Q: An arginine juts from a helix of this archaeal riboflavin kinase, with tyrosines around it. How does a 94-residue minibinder meet that site?

The target is: MSPIIKVTGNVVTGVNKGSYYVRVYSDEIKKILGSEPYYGTLNVMVSEDDYNKVKSYAKGVIKGFERYGKKFYDVFYLRCRVKNVDGIIVFPTMGGHKNVLEIILPQKIDVKVGEEVSIEVYANDFA

The starting binder is: MDREKLKKLAEEVKKLAEEDPNMPKGLLRDVYNASLYFLKNGVDDYEKLIKRILRIVLILLEEGDFDAAEKEYFQVFNEFDPDDEQSFSSYPFQ

Predicted complex (target, then binder):
Amino acid sequence: MSPIIKVTGNVVTGVNKGSYYVRVYSDEIKKILGSEPYYGTLNVMVSEDDYNKVKSYAKGVIKGFERYGKKFYDVFYLRCRVKNVDGIIVFPTMGGHKNVLEIILPQKIDVKVGEEVSIEVYANDFA
Amino acid sequence: MDREKLKKLAEEVKKLAEEDPNMPKGLLRDVYNASLYFLKNGVDDYEKLIKRILRIVLILLEEGDFDAAEKEYFQVFNEFDPDDEQSFSSYPFQ
């Protein structure tokens, strides 16, 4: 059984380098999404309890590598859905933002900073 | 002065990126956002950064070599980014 967890949070701004990391990992992200990612993230601030709960289910792994003189670490992920668009929530080994879910989608969606959004999180199960 | 040159270059890159708003790979938009990041955080050598950004733009627009332009973008970001934190948080999702 693969439970769907719903969490709610508010859209926040990030820093201007997330598209760089989406692009760096894009070969694997394309395989996971089944299409080209939008080069950026939807950033959603949630409660600490919701953040920790979602993170505990992130069993997917994008393996790290070395390229361009820099080490890129493993990124853990799980699948999600926001406004009927399927995507992934990512948890980098190094970095991240306290209580902010970083979401990669195959397309831009119509949201604004401060807007409340609901995220359907596909928790791993026994299957 | 060199910081002001980067600011002017970023505005030109923004205009070029706006001419192709549906391009799925959006490299020029990413170059614009990187320029804003570097303007915010400062760099040691603005002249070098400007030349590298111009090289990305020329590879993409005059040579039509997306893969080479993207490789140059990665190398520029790695060279000039003072921060080791790996964060996926980007400029506001728009």

A: That is target Arg23, which forms salt bridges with binder Asp30 and Glu70. The binder's fourth helix lays aromatic rings against target Tyr20, and its tail, a short strand between loops, stretches across the neighboring surface. All structures here are predicted, and each verdict on binding is computed from their interfaces rather than measured.

Q: With the start as the reference, what comes of changing binder Leu58 to Asp and Phe77 to Tyr?

A: Predicted affinity is higher, and this variant becomes the reference. Position 58, on helix 3, has no lasting contact either way. On helix 4, Tyr77 rests against target Lys17 and Tyr20 just as Phe did, so the contacts leave the gain unexplained.

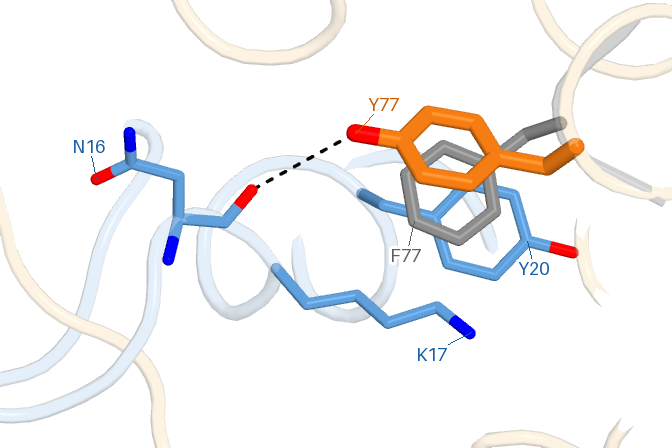
Phe77 to Tyr beside target Lys17 and Tyr20, with the old side chain gray, the new one orange and target residues blue. Only one of the repeated predictions is pictured each time, with dashes for its possible hydrogen bonds; the discussion ignores those that don't recur across predictions.

Q: What about Leu36 to His, Phe74 to Met and Ser90 to Lys?

A: By the model, this variant is less likely to bind, and its placement is uncertain. Leu36 and Ser90 only graze the target, whereas Phe74 on helix 4 nestles among target Tyr20, Arg23, Val24 and Tyr68. Losing that ring is a plausible cause.

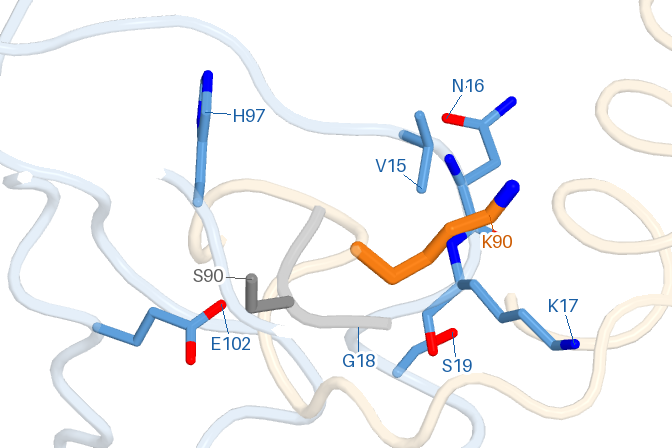
Ser90 to Lys, overlaid on the reference pose near target Asn16, Lys17 and Glu102.

Q: And Lys71 to Val with Tyr77 to Ser?

A: Predicted affinity is far lower, with no reliable pose. Binder Lys71 leans on target Tyr68, and Tyr77 covers target Lys17 and Tyr20. The shorter replacements probably strip packing from helix 4.

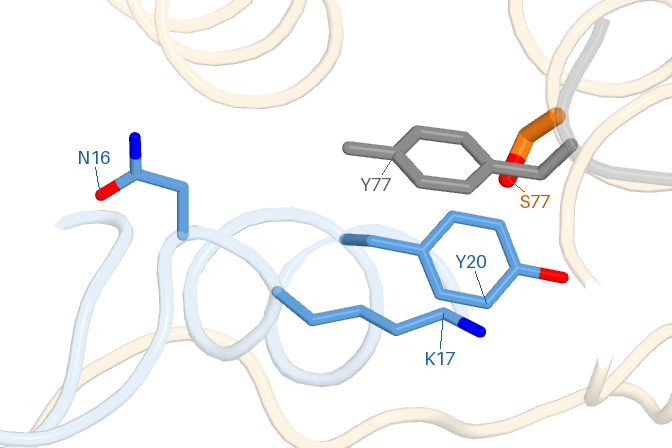
Tyr77 to Ser, overlaid on the reference pose near target Lys17 and Tyr20.

Q: Suppose Tyr77 returns to Phe, alongside Gln86 to Glu?

A: The pair is predicted to destabilize the complex. Phe77 keeps the same partners. In the tail, Glu86 gives up a hydrogen bond to target Lys71's backbone and gains others, including one to target Tyr25. These contacts offer no clear reason for the decline.

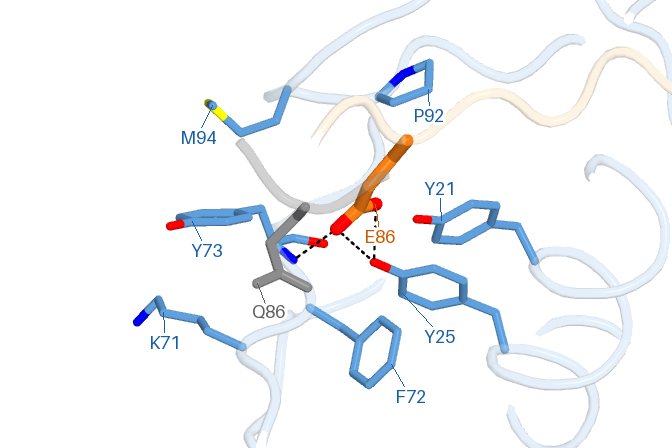
Gln86 to Glu near target Tyr21, Tyr25 and Tyr73, with the old binder overlaid on the new pose.

Q: How do Tyr37 to Gln, Glu70 to Arg and Phe93 to Arg fare?

A: Binding becomes much less likely in the model, which finds no convincing arrangement. Tyr37 on helix 2 ordinarily lies against target Asn16 and Lys17, while Phe93 has no stable partner in this reference. Arg70 replaces the salt bridge partner of target Arg23 with a like charge, which may repel it.

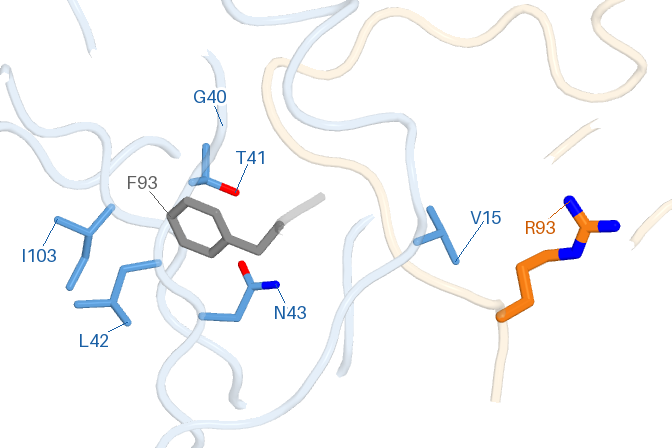
Phe93 to Arg, overlaid on the reference pose near target Thr41, Leu42 and Asn43.

Q: What follows from Asp30 to Asn, Ser87 to Gly and Phe88 to Tyr?

A: Predicted affinity is much lower, and no dependable pose emerges. Asn30 cannot keep the salt bridge to target Arg23, glycine may loosen the strand, and Tyr88 adds a hydroxyl where Phe fits against target Tyr21, Tyr25, Val75 and Pro92. Their effects cannot be separated.

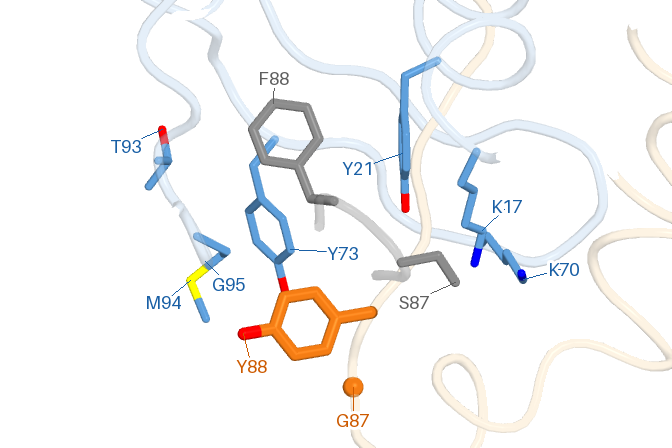
Phe88 to Tyr and Ser87 to Gly, overlaid on the reference pose near target Tyr21, Tyr73 and Met94.

Q: And Leu27 to Tyr with Glu70 to Gln?

A: This lowers predicted affinity. Both positions still touch target Arg23, but neutral Gln70 loses the salt bridge, suggesting that the charge matters here.

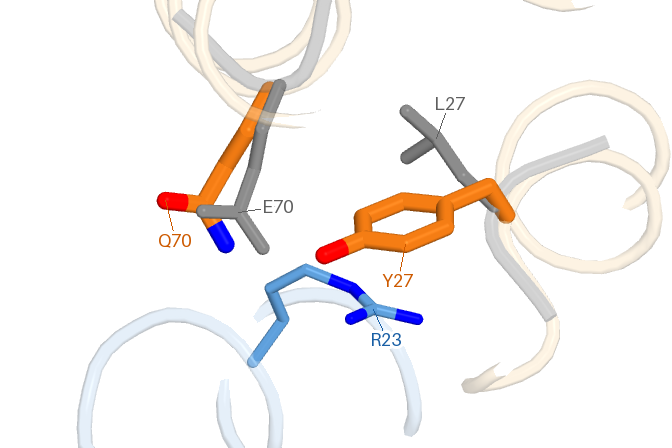
Glu70 to Gln and Leu27 to Tyr beside target Arg23.

Q: In the tail, what about Gln86 to Asp and Ser89 to Pro?

A: They are predicted to destabilize the complex greatly, leaving the pose unresolved. Asp may be too short to replace Gln86 against target Lys71 and Tyr73. Ser89 has no regular partner, but proline could distort its strand.

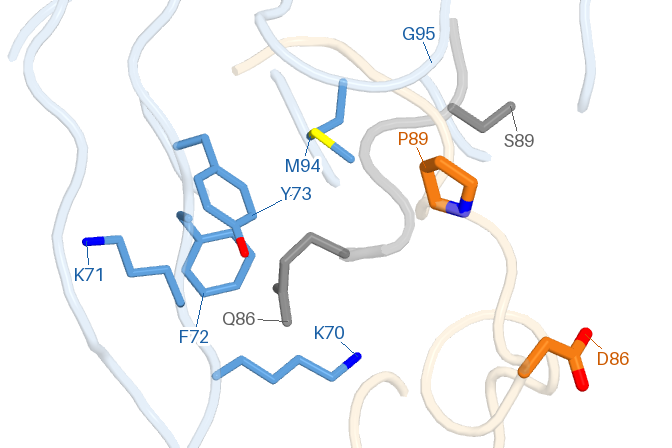
Gln86 to Asp and Ser89 to Pro, overlaid on the reference pose near target Lys71, Phe72 and Tyr73.

Q: What happens with Asp30 to Asn and Phe88 to Glu?

A: The model finds binding more likely, so both changes enter the reference. On helix 2, Asn30 loses the salt bridge to target Arg23 and hydrogen-bonds to the backbone of target Ser19. The pose shifts: Glu88 makes no lasting contact, and binder Phe93 now occupies the patch that Phe88 leaves, around target Tyr21, Tyr25 and Val75. That rearrangement may underlie the gain.

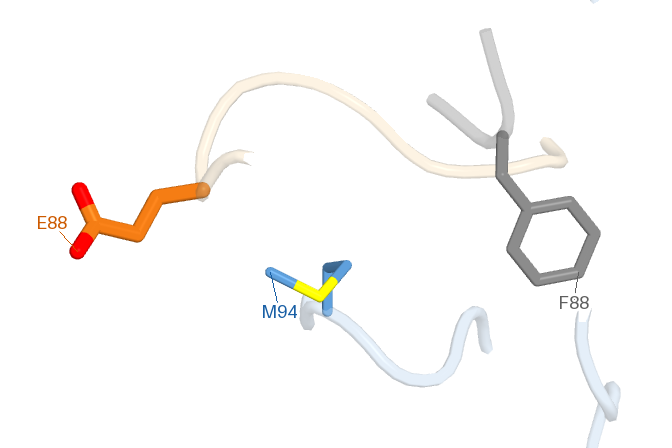
Phe88 to Glu near target Met94, with the old binder overlaid on the new pose.

Q: From there, Lys71 to Arg and Phe93 to Pro?

A: Predicted affinity is far lower. The binder shifts, Arg71 only brushes target Tyr68, and Pro93 abandons the hydrophobic patch. Binder Lys25 also slips off target Glu36 and Tyr39, so the cost may be spread across the interface.

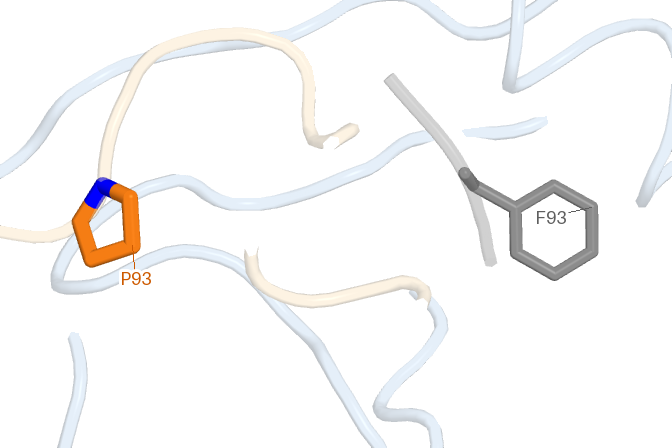
Phe93 to Pro, with the old binder overlaid on the new pose and no target residue close enough to draw.

Q: How about Arg29 to Trp, Lys71 to Gln and Ser87 to Pro?

A: That variant is less likely to bind, by the model. In its altered pose, Gln71 still meets target Tyr68 and Pro87 grazes target Met94. Arg29 on helix 2 hydrogen-bonds to target Tyr38 and the backbone of target Tyr39; bulky Trp loses both bonds, a likely penalty.

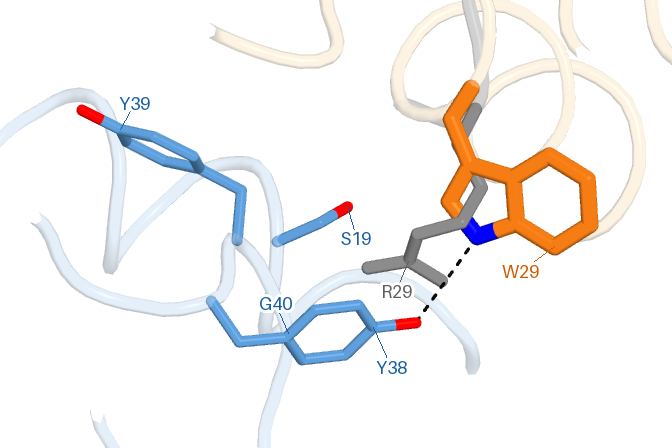
Arg29 to Trp beside target Tyr38 and Tyr39.

Q: And Arg29 to Thr, with Asn30 back to Asp?

A: A large destabilization is predicted. Asp30 regains its salt bridge to target Arg23, but the pose moves and short Thr29 holds nothing. The bridge apparently cannot make up for the missing arginine.

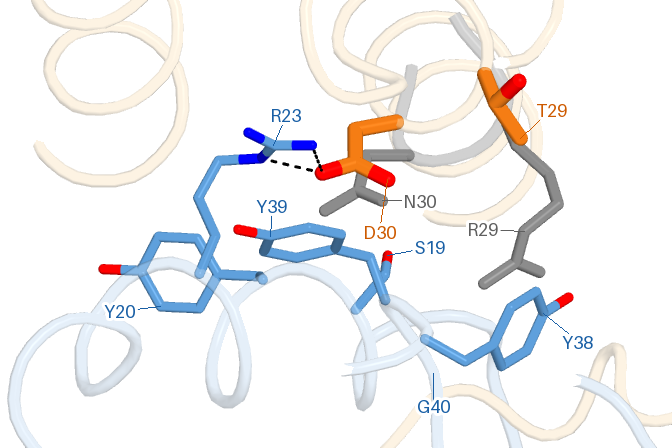
Asn30 to Asp and Arg29 to Thr near target Arg23, Tyr38 and Tyr39.

Q: What do Lys25 to Met, Ser87 to Asn and Phe93 to Arg do?

A: Predicted affinity is lower. Met25 preserves its loop's contacts with target Arg23, Glu36 and Tyr39, and position 87 stays free. Arg93 leaves the hydrophobic patch as the binder shifts, perhaps with nothing gained in exchange.

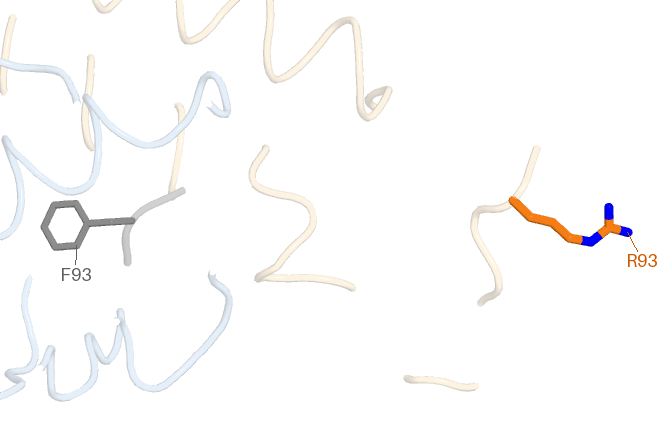
Phe93 to Arg, with the old binder overlaid on the new pose and no target residue in drawing range.

Q: What if Phe93 to Arg comes with Met23 to Asp and Leu54 to Lys?

A: Together they are predicted to stabilize the complex, and all three join the reference. Neither loop position 23 nor helix 3 position 54 holds the target, before or after, and Arg93 again leaves the patch. This time, however, the shifted pose lets binder Gln86 hydrogen-bond to target Tyr25 and the backbone of target Tyr73. These bonds may repay the lost packing, though no single change can take the credit.

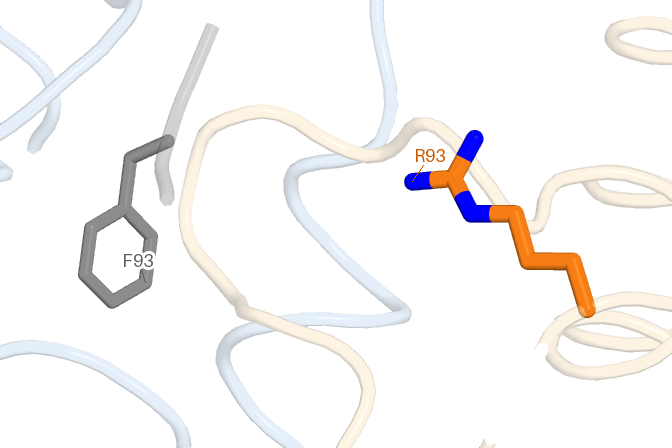
Phe93 to Arg, with the old binder overlaid on this variant's pose and no target residue near enough to show.

Q: What of Tyr37 to Gln, Asn78 to Thr and Ser89 to Ile?

A: The model makes binding far less likely and cannot settle on a pose. Ser89 has only glancing contacts, but Tyr37 rests on target Lys17, and Asn78 on helix 4 bonds to target Tyr68's backbone. Losing the ring and that amide could loosen both helices' hold.

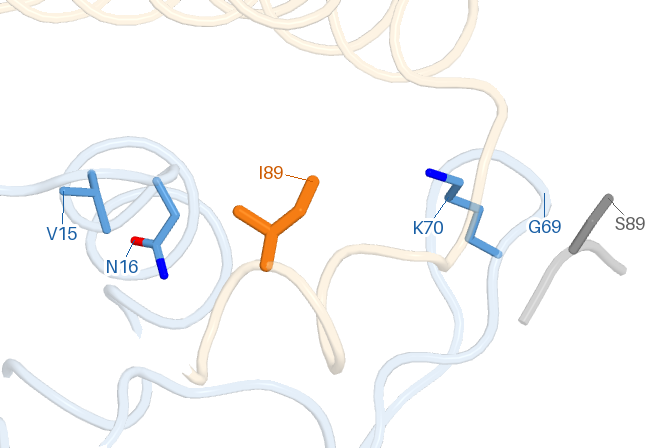
Ser89 to Ile, overlaid on the reference pose near target Gly69 and Lys70.

Q: And Arg29 to Met, Asn30 to Trp and Glu70 to Met?

A: Predicted affinity is much lower, without a trustworthy pose. In the reference, these three supply hydrogen bonds or a salt bridge to target Arg23, Tyr38 and Tyr39. Largely nonpolar replacements probably dismantle that network.

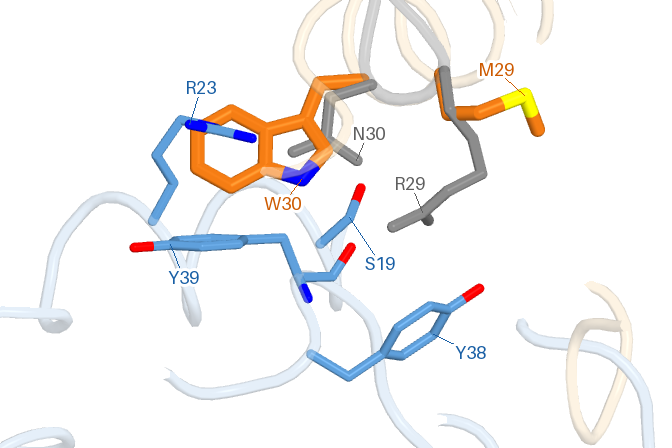
Asn30 to Trp and Arg29 to Met, overlaid on the reference pose near target Arg23, Tyr38 and Tyr39.

Q: How does Lys25 to Tyr with Glu88 to Asp turn out?

A: It is predicted to destabilize the complex severely. Tyr25 forfeits a salt bridge to target Glu36 and packing against target Tyr39. Glu88, which in this reference bonds to target Tyr73 and pairs with target Lys71's backbone, loses both when shortened to Asp. Either loss could matter.

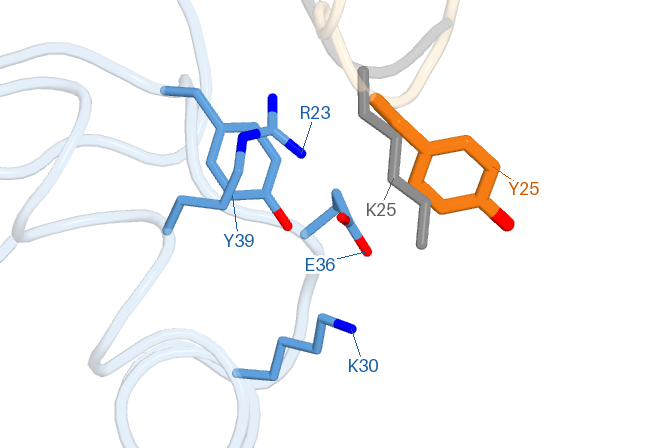
Lys25 to Tyr near target Arg23, Glu36 and Tyr39.

Q: What about Lys71 to Arg and Phe74 to Lys?

A: This variant is far less likely to bind, by the model, and its position is unclear. Lys74 trades a well-packed ring for a positive charge near target Arg23, presumably a poor match. Arg71 may also disturb the contact with target Tyr68.

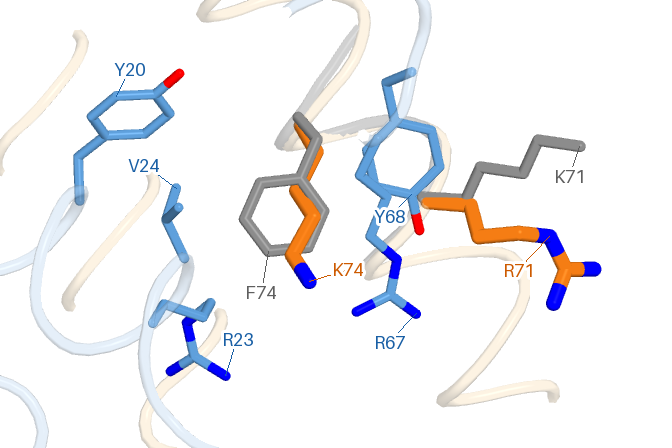
Phe74 to Lys and Lys71 to Arg, overlaid on the reference pose near target Tyr20, Arg23 and Tyr68.

Q: And Tyr37 to Glu, Lys40 to Leu and Ser90 to Tyr?

A: Predicted affinity is sharply lower. Glu37 merely skims target Lys17, and Leu40 loses a faint touch on target Val15. Small Ser90 bonds to target Glu66 and Gly69, whereas Tyr90 lands on target Pro92 in a shifted pose. Binder Asp84 and Gln86 lose bonds too, suggesting a dislodged tail.

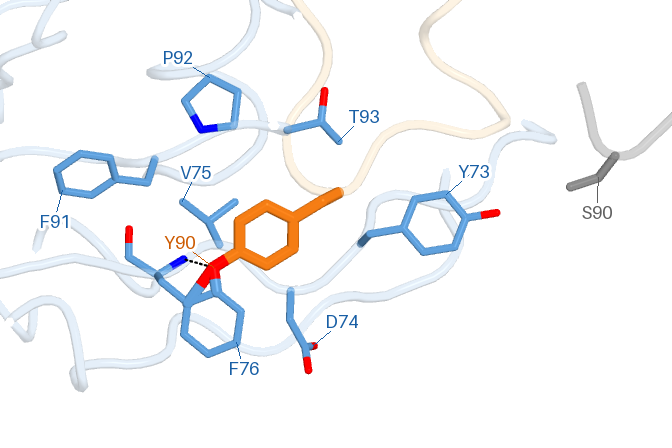
Ser90 to Tyr near target Tyr73, Val75 and Pro92, with the old binder overlaid on the new pose.

Q: Which design comes out best overall?

A: The one carrying Met23 to Asp, Asp30 to Asn, Leu54 to Lys, Leu58 to Asp, Phe77 to Tyr, Phe88 to Glu and Phe93 to Arg. Its predicted affinity is far higher than the start's, and its interface is modelled with confidence.

Its sequence is: MDREKLKKLAEEVKKLAEEDPNDPKGLLRNVYNASLYFLKNGVDDYEKLIKRIKRIVDILLEEGDFDAAEKEYFQVYNEFDPDDEQSESSYPRQ

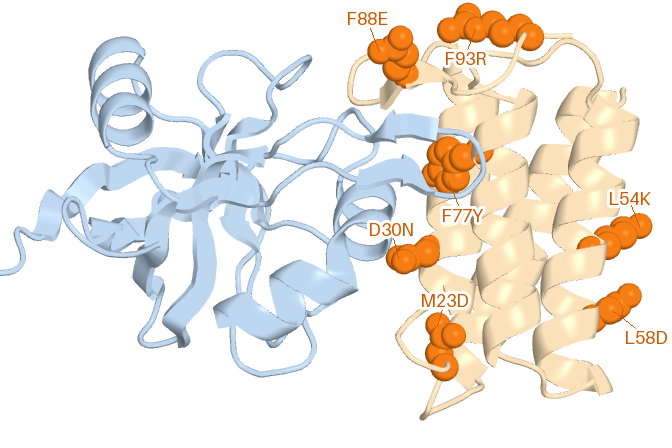
The final complex, with the target pale blue, the binder pale orange and side chains that differ from the start as orange spheres.

Q: So what does this target want from a binder?

A: The predictions favor polar partners around target Arg23: an acid at binder position 70 and, in this design, Asn at 30. Nearby, they favor long basic side chains, with binder Arg29 reaching target Tyr38 and Tyr39, and Lys25 pairing with target Glu36. Aromatic rings at binder positions 37, 73, 74 and 77 cover the stretch from target Lys17 to Val24, while binder Lys71 and Asn78 hold target Tyr68.

The favored tail is polar, with binder Asp84 meeting target Lys17, Gln86 and Glu88 lying along target Tyr73, and a small Ser90 beside target Gly69. Its phenylalanines prove dispensable only in certain combinations.

Because the changes come in groups, these preferences are inferences. On that basis, the predictions argue against removing the helical rings, replacing Arg29, neutralizing Glu70, adding positive charge beside target Arg23, or shortening binder side chains 86 and 88.